# Editing a nanobody against a DUF4256 protein

The target is a DUF4256 domain-containing protein from Facklamia hominis: MKVLAGETWPFAGLILLDCYQKAPKERESLCYDQTARLGRKKFPPVSSVLEELAHLGSDLLTPDQYLAIQALLPLDEKGSSWLLTPPAIRELGGALFGDYRYQTSFIYHNGTESYYKERGFRTYLLLTDWPKP

The starting binder is a nanobody of 123 residues: QVQLQESGGGLVQAGGSLRLTCALSERIPSNYVLGWFRQPPGKEREFVASLFLGYGITHYTDSVKGRFTISRDNAENTLYLQMNSLKTEDTAVYYCAAFSRGTDPDEEDLDYWGQGTQVTVSS

Predicted structure:
Amino acid sequence: MKVLAGETWPFAGLILLDCYQKAPKERESLCYDQTARLGRKKFPPVSSVLEELAHLGSDLLTPDQYLAIQALLPLDEKGSSWLLTPPAIRELGGALFGDYRYQTSFIYHNGTESYYKERGFRTYLLLTDWPKP
Amino acid sequence: QVQLQESGGGLVQAGGSLRLTCALSERIPSNYVLGWFRQPPGKEREFVASLFLGYGITHYTDSVKGRFTISRDNAENTLYLQMNSLKTEDTAVYYCAAFSRGTDPDEEDLDYWGQGTQVTVSS
């Protein structure tokens, strides 16, 4: 976990972020949501991202938030992270994820049922009591 | 296997324009990312621009913002890089790329690259 801030910043202040280089076991090999998980016949995952977030009481990074963090601290140089997906894309059966390759960030989509063993998710905590740098 | 072939490079005076073309050997699924990279003389390959096909999101390195435009022709299965207001520091070999990411635990991530086309900007 690291405390982060930036000049142009899509958060209300300082954040404490999950900065793992390799996703913990409980956060990887998950598809996006429960409906997609229960519908898989091949390689069914044991959980989904949204189910785990419900237990944690937290939200995913948006694509804009993810990109802003990557400009300060490269994440996912070997893995990738699921991102908060706009409803319009979710309604089409898709979900967003990102990675960091070739010294830059990329945003992709796959079906909500997809997953990859090195794809996890990241959460953050807004630190409203801390002074801005 | 996706094959990519760049064309449109050449010699141009500073302030001029070039349009690079990348022909793709087959129709690319919408969940791919397409991009342009460049390798200046004596330097490492660096990112220039990317296009996320599914939602039309573009991203550019700071040094080319407002001067370069990445685009795609769906009918021609072709990726473009329009380069305007060229500077001598834009001199490089330009590569197009297509990135596929796995959907199942046993799939591989695949990065496809072209062979490159030389762009030389003279003062």

Residues are numbered sequentially along each chain, not by an antibody scheme. All structures here are computed, and each effect comes from comparing modelled interfaces rather than from measurement.

The site centres on the target's strands, which present a largely aromatic surface including F97, F106, Y108 and H109. Target loops add R40, Y102 and Y115. At the start, the binder's CDR2 lies against the strands, CDR3 reaches across to the loops, and framework residues help cover target Y102 and F106.

## CDR2 and the strand around target H109

Step 1 changes F to W at position 52, and predicted binding is improved. The binder's phenylalanine lay against target L96, Y108 and H109. Tryptophan keeps those partners, reaches target I107 and hydrogen bonds to H109. Its larger ring and NH group plausibly suit this partly polar patch. The variant becomes the running best.

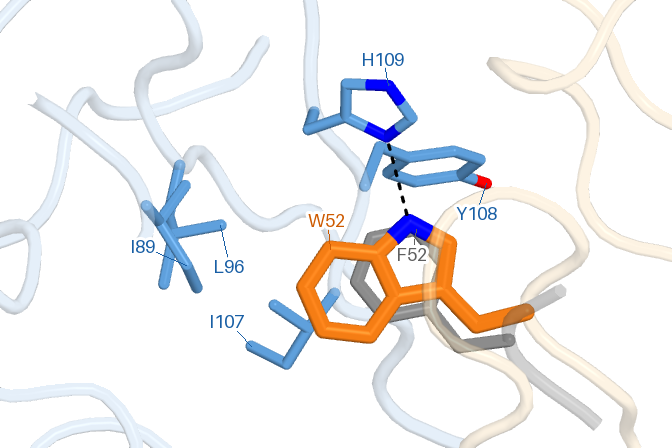
F to W at position 52 beside target L96, I107, Y108 and H109, with the old side chain gray, the new one orange and target residues blue. Dashes in these pictures mark polar contacts in a single prediction; the text goes by what most predictions agree on, which may be fewer bonds.

Step 2 combines W to L at position 52 with D to N at position 104. Predicted binding improves, and both edits carry forward. Leucine gives up target L96 and the hydrogen bond, but binder S30 and L53 gain backbone hydrogen bonds to target H109. Perhaps the smaller side chain lets the loops settle closer. Binder N104 loses the salt bridge to target R40 while keeping its backbone bond to target Y115. This step cannot separate the two edits.

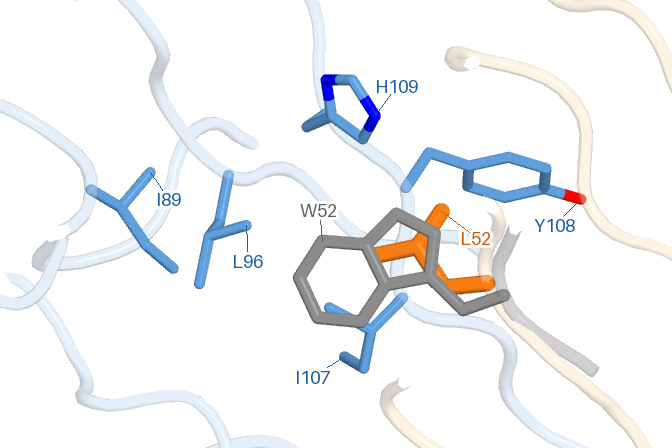
W to L at position 52, with target I89, L96, I107, Y108 and H109.

## The base of CDR3 and target Y102

Step 3 tries D to E at position 111, which reduces predicted binding. Like aspartate, glutamate rests against target Y102 and hydrogen bonds to it. Elsewhere, binder D109 loses contact with target Y116. The longer side chain may shift the loop, but the local contacts offer no explanation.

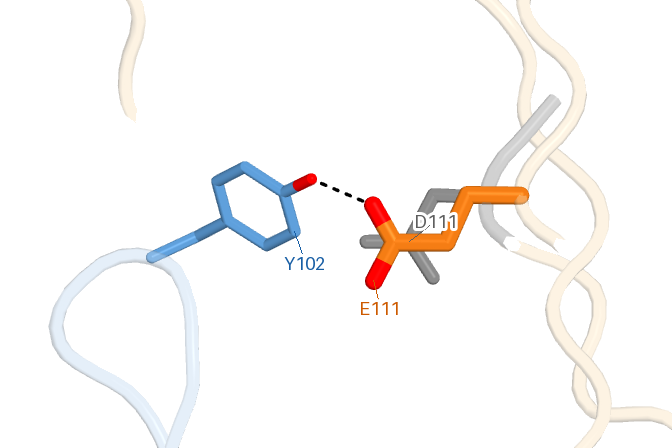
D to E at position 111, next to target Y102.

With D to T at position 111 in step 4, predicted binding is also reduced. Threonine keeps the same contacts with target Y102, and binder I57 gains target L96. However, binder N104, E107 and D109 lose their links to target Y115 and Y116. Both replacements suggest that aspartate helps position CDR3, and D111 stays.

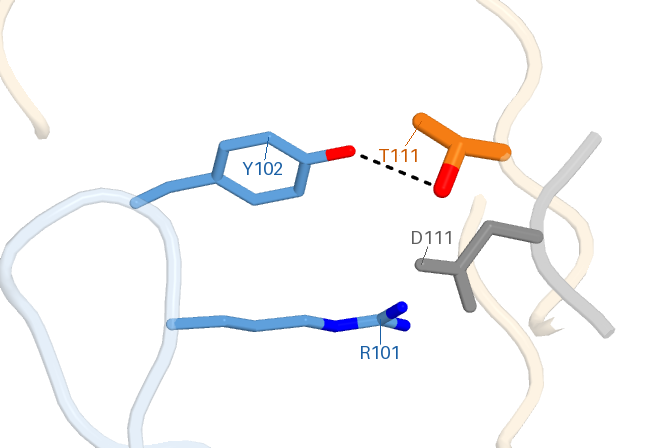
D to T at position 111, with target R101 and Y102.

## CDR2 over target F106

Step 5 makes the edit S to W at position 50, and predicted binding is improved. The serine touched only target F106. Tryptophan spreads across target S105, F106 and I107 and hydrogen bonds to the S105 backbone. Binder F99 gains target Y108, while binder F47 loses target F106 and binder D109 loses target Y116. The large ring probably fills space that serine left open. This is the new running best.

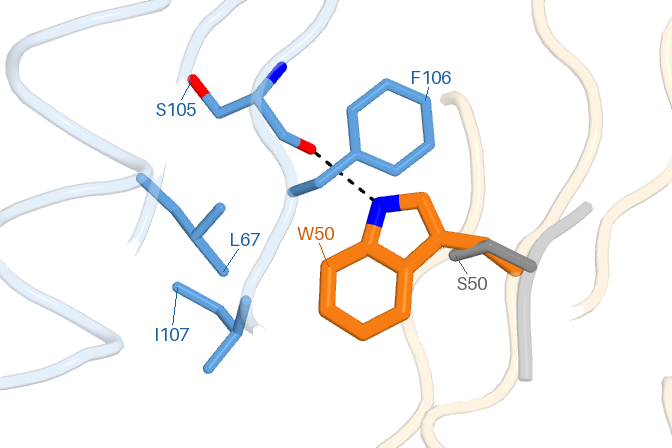
S to W at position 50, among target L67, S105, F106 and I107.

## CDR3 between the strands and loops

Step 6 reverses an earlier edit with N to D at position 104, leaving predicted binding essentially unchanged. In the running best, binder N104 only grazes target Y115 and Y116. Aspartate recovers the backbone hydrogen bond to Y115, with no evident benefit, so it is not kept.

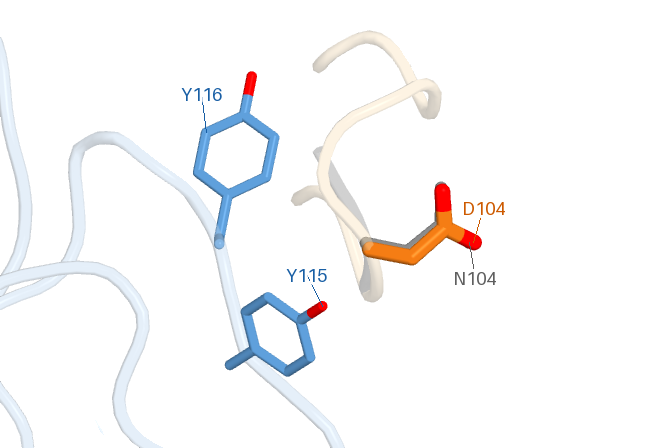
N to D at position 104, near target Y115 and Y116.

Step 7 pairs S to F at position 100 with N to D at position 104. Predicted binding stays about level. Neither residue at binder position 100 holds a contact with the target. Binder D104 makes both the Y115 backbone bond and a salt bridge to target R40, but an exposed ion pair may gain little over contact with water. Neither edit is retained.

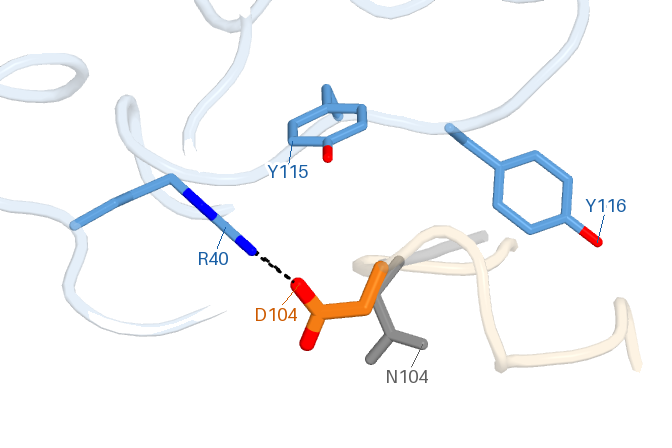
N to D at position 104, with target R40, Y115 and Y116.

Step 8 tests S to F at position 100 alone, and predicted binding is unchanged. The ring finds no steady partner, although binder D109 picks up a hydrogen bond to target Y116. The running best keeps its serine.

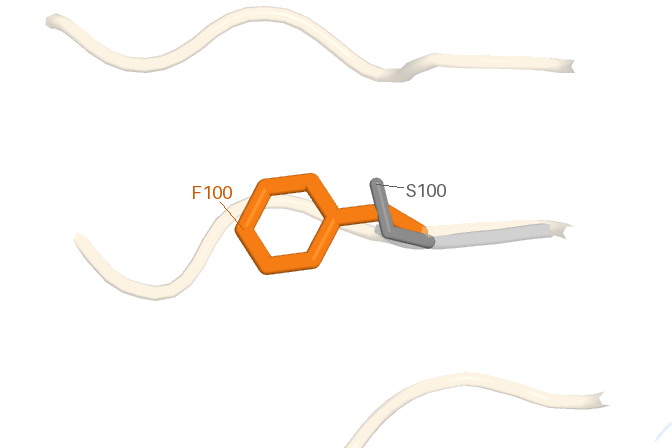
S to F at position 100, with no target residue close enough to draw.

In step 9, W to K at position 50 comes with R to S at position 101. Predicted binding is sharply reduced, and the variant has no reliable pose. Binder W50 had covered the strand around target F106. Binder R101 had lain against target F97 and Y108, hydrogen bonded to Y108 and formed a salt bridge with target D99, despite the nearby like charge of the target's own R101. Either loss could be responsible, and both edits are dropped.

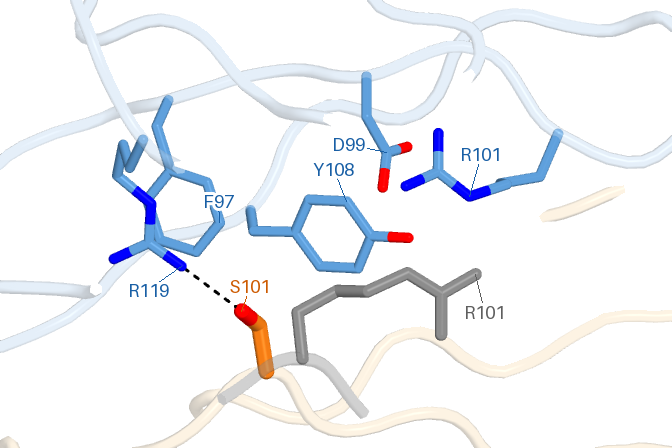
R to S at position 101, with target F97, D99, R101, Y108 and R119.

## CDR1 and the rim of the interface

Step 10 joins P to S at position 29 with N to D at position 104, and predicted binding hardly moves. Binder position 29 has no steady target contact before or after. This time binder D104 only brushes target R40, Y115 and Y116, so its salt bridge looks unreliable. The running best stands.

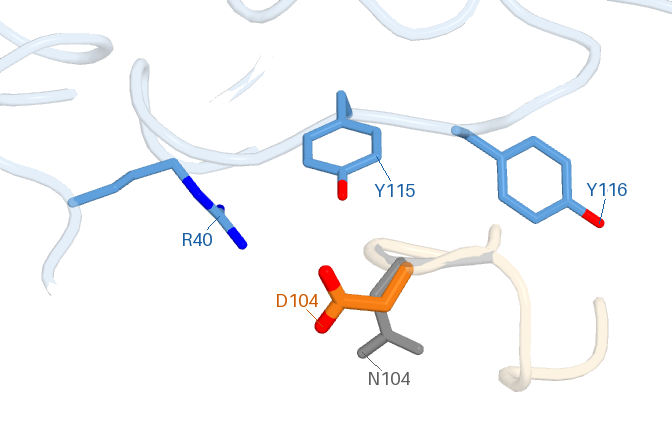
N to D at position 104, beside target R40, Y115 and Y116.

Step 11 combines P to S at position 29 with L to E at position 110. Predicted binding is effectively unchanged. Neither position engages the target in either form. Backbone hydrogen bonds from binder G102 to target N110 and from binder E107 to target Y116 disappear at no apparent cost. The pair is set aside.

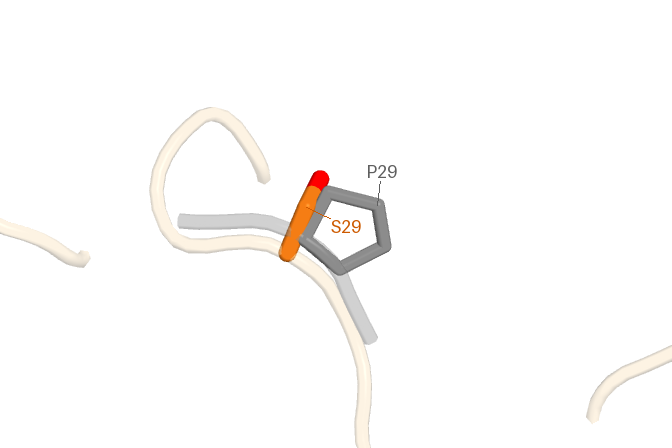
P to S at position 29, with no target residue near enough to show.

Step 12 brings Y to K at position 55 together with N to D at position 104, and predicted binding is reduced. Lysine still touches the tyrosine's partners, target I89 and H109, while binder D104 bridges to target R40. Because the edit at 104 was neutral alone, lysine is the likelier cause: a flexible, charged chain may cover this patch less well than a ring. Neither edit is kept.

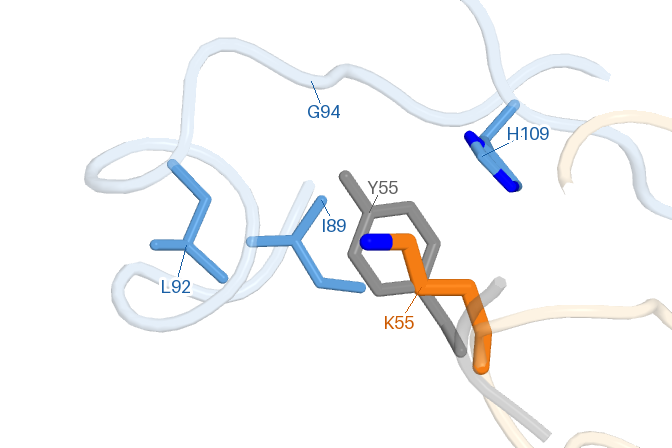
Y to K at position 55, with target I89, L92, G94 and H109.

Step 13 isolates L to E at position 110, with no real change in predicted binding. Neither side chain has a lasting target contact, which probably explains why the added charge is tolerated. Leucine remains.

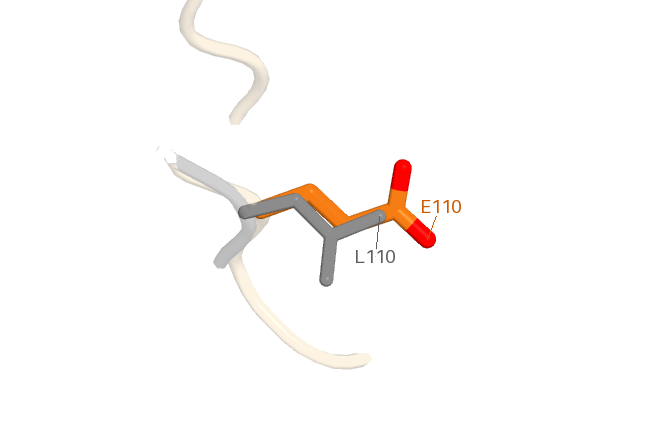
L to E at position 110, with no target residue within drawing range.

After V to F at position 33 in step 14, predicted binding is greatly reduced. The binder's valine sat against target F106 and Y108, whereas the variant cannot be placed with confidence. A ring is probably too bulky for that space, and V33 stays.

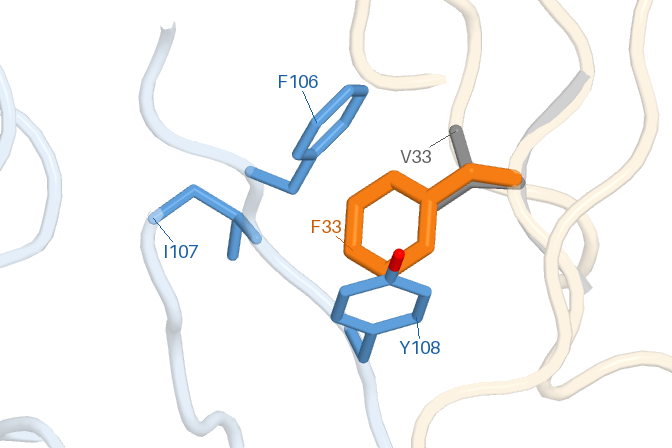
V to F at position 33, laid onto the earlier design's pose, with target F106, I107 and Y108.

## CDR3 at target R40 and Y115

Step 15 combines N to D at position 104 with P to D at position 105, and predicted binding is improved. Binder D104 now bridges to target R40, rests against target Y115 and hydrogen bonds to its backbone through both side chain and main chain. Binder D105 gives up the proline's contact with Y115. Binder N31 also loses target H109, and binder G102 its bond to target N110. Since D104 alone was neutral, removing the rigid proline may let it settle, though D105 was never tested separately. Both edits are kept.

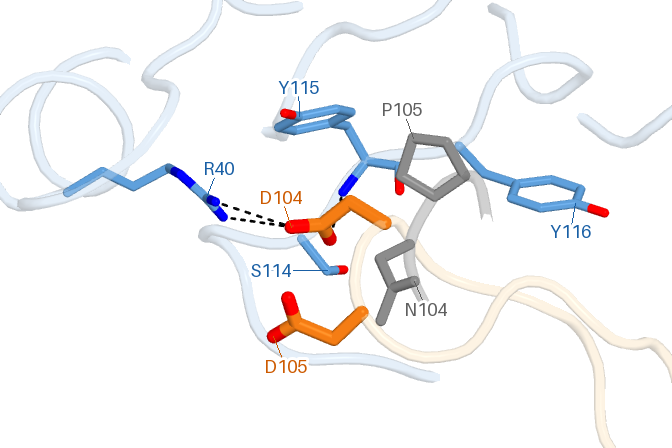
N to D at position 104 and P to D at position 105, with target R40, S114, Y115 and Y116.

## The whole interface

Step 15 gives the best design overall: QVQLQESGGGLVQAGGSLRLTCALSERIPSNYVLGWFRQPPGKEREFVAWLLLGYGITHYTDSVKGRFTISRDNAENTLYLQMNSLKTEDTAVYYCAAFSRGTDDDEEDLDYWGQGTQVTVSS

It differs from the start at W50, L52 and D105, with position 104 back to aspartate. Its predicted binding is greatly improved over the start, and its interface is modelled with confidence.

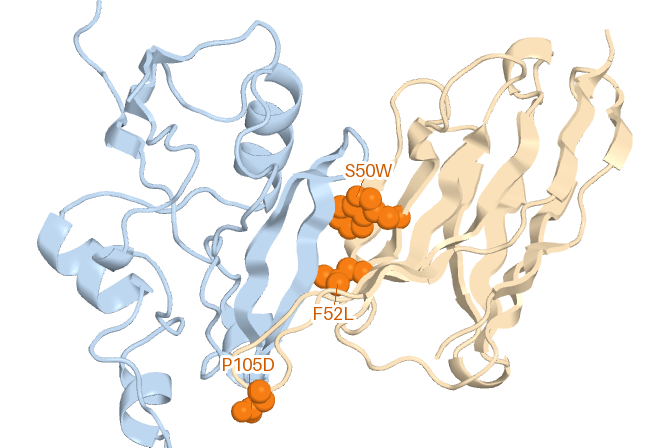
The final complex, with the target pale blue, the binder pale orange and side chains that differ from the start as orange spheres.

## What this target wants

The predictions favor close, mostly nonpolar cover of the target's strand from S105 to H109. On the binder, that means a large aromatic at position 50, a compact valine at 33, leucine at 52 and tyrosine at 55 against target I89 and H109. Binder F37, F99 and W113 surround target Y102.

In CDR3, the favored pattern keeps arginine at 101 facing target D99 and Y108, and aspartate at 111 against target Y102. Aspartate at 104 meets target R40 and Y115, but comes with a predicted gain only alongside aspartate at 105.

The predictions argue against a bulky ring at 33, glutamate or threonine at 111, probably lysine at 55, and giving up W50 and R101 together. The edits tried at binder positions 29, 100 and 110, which make no steady contact, offer little.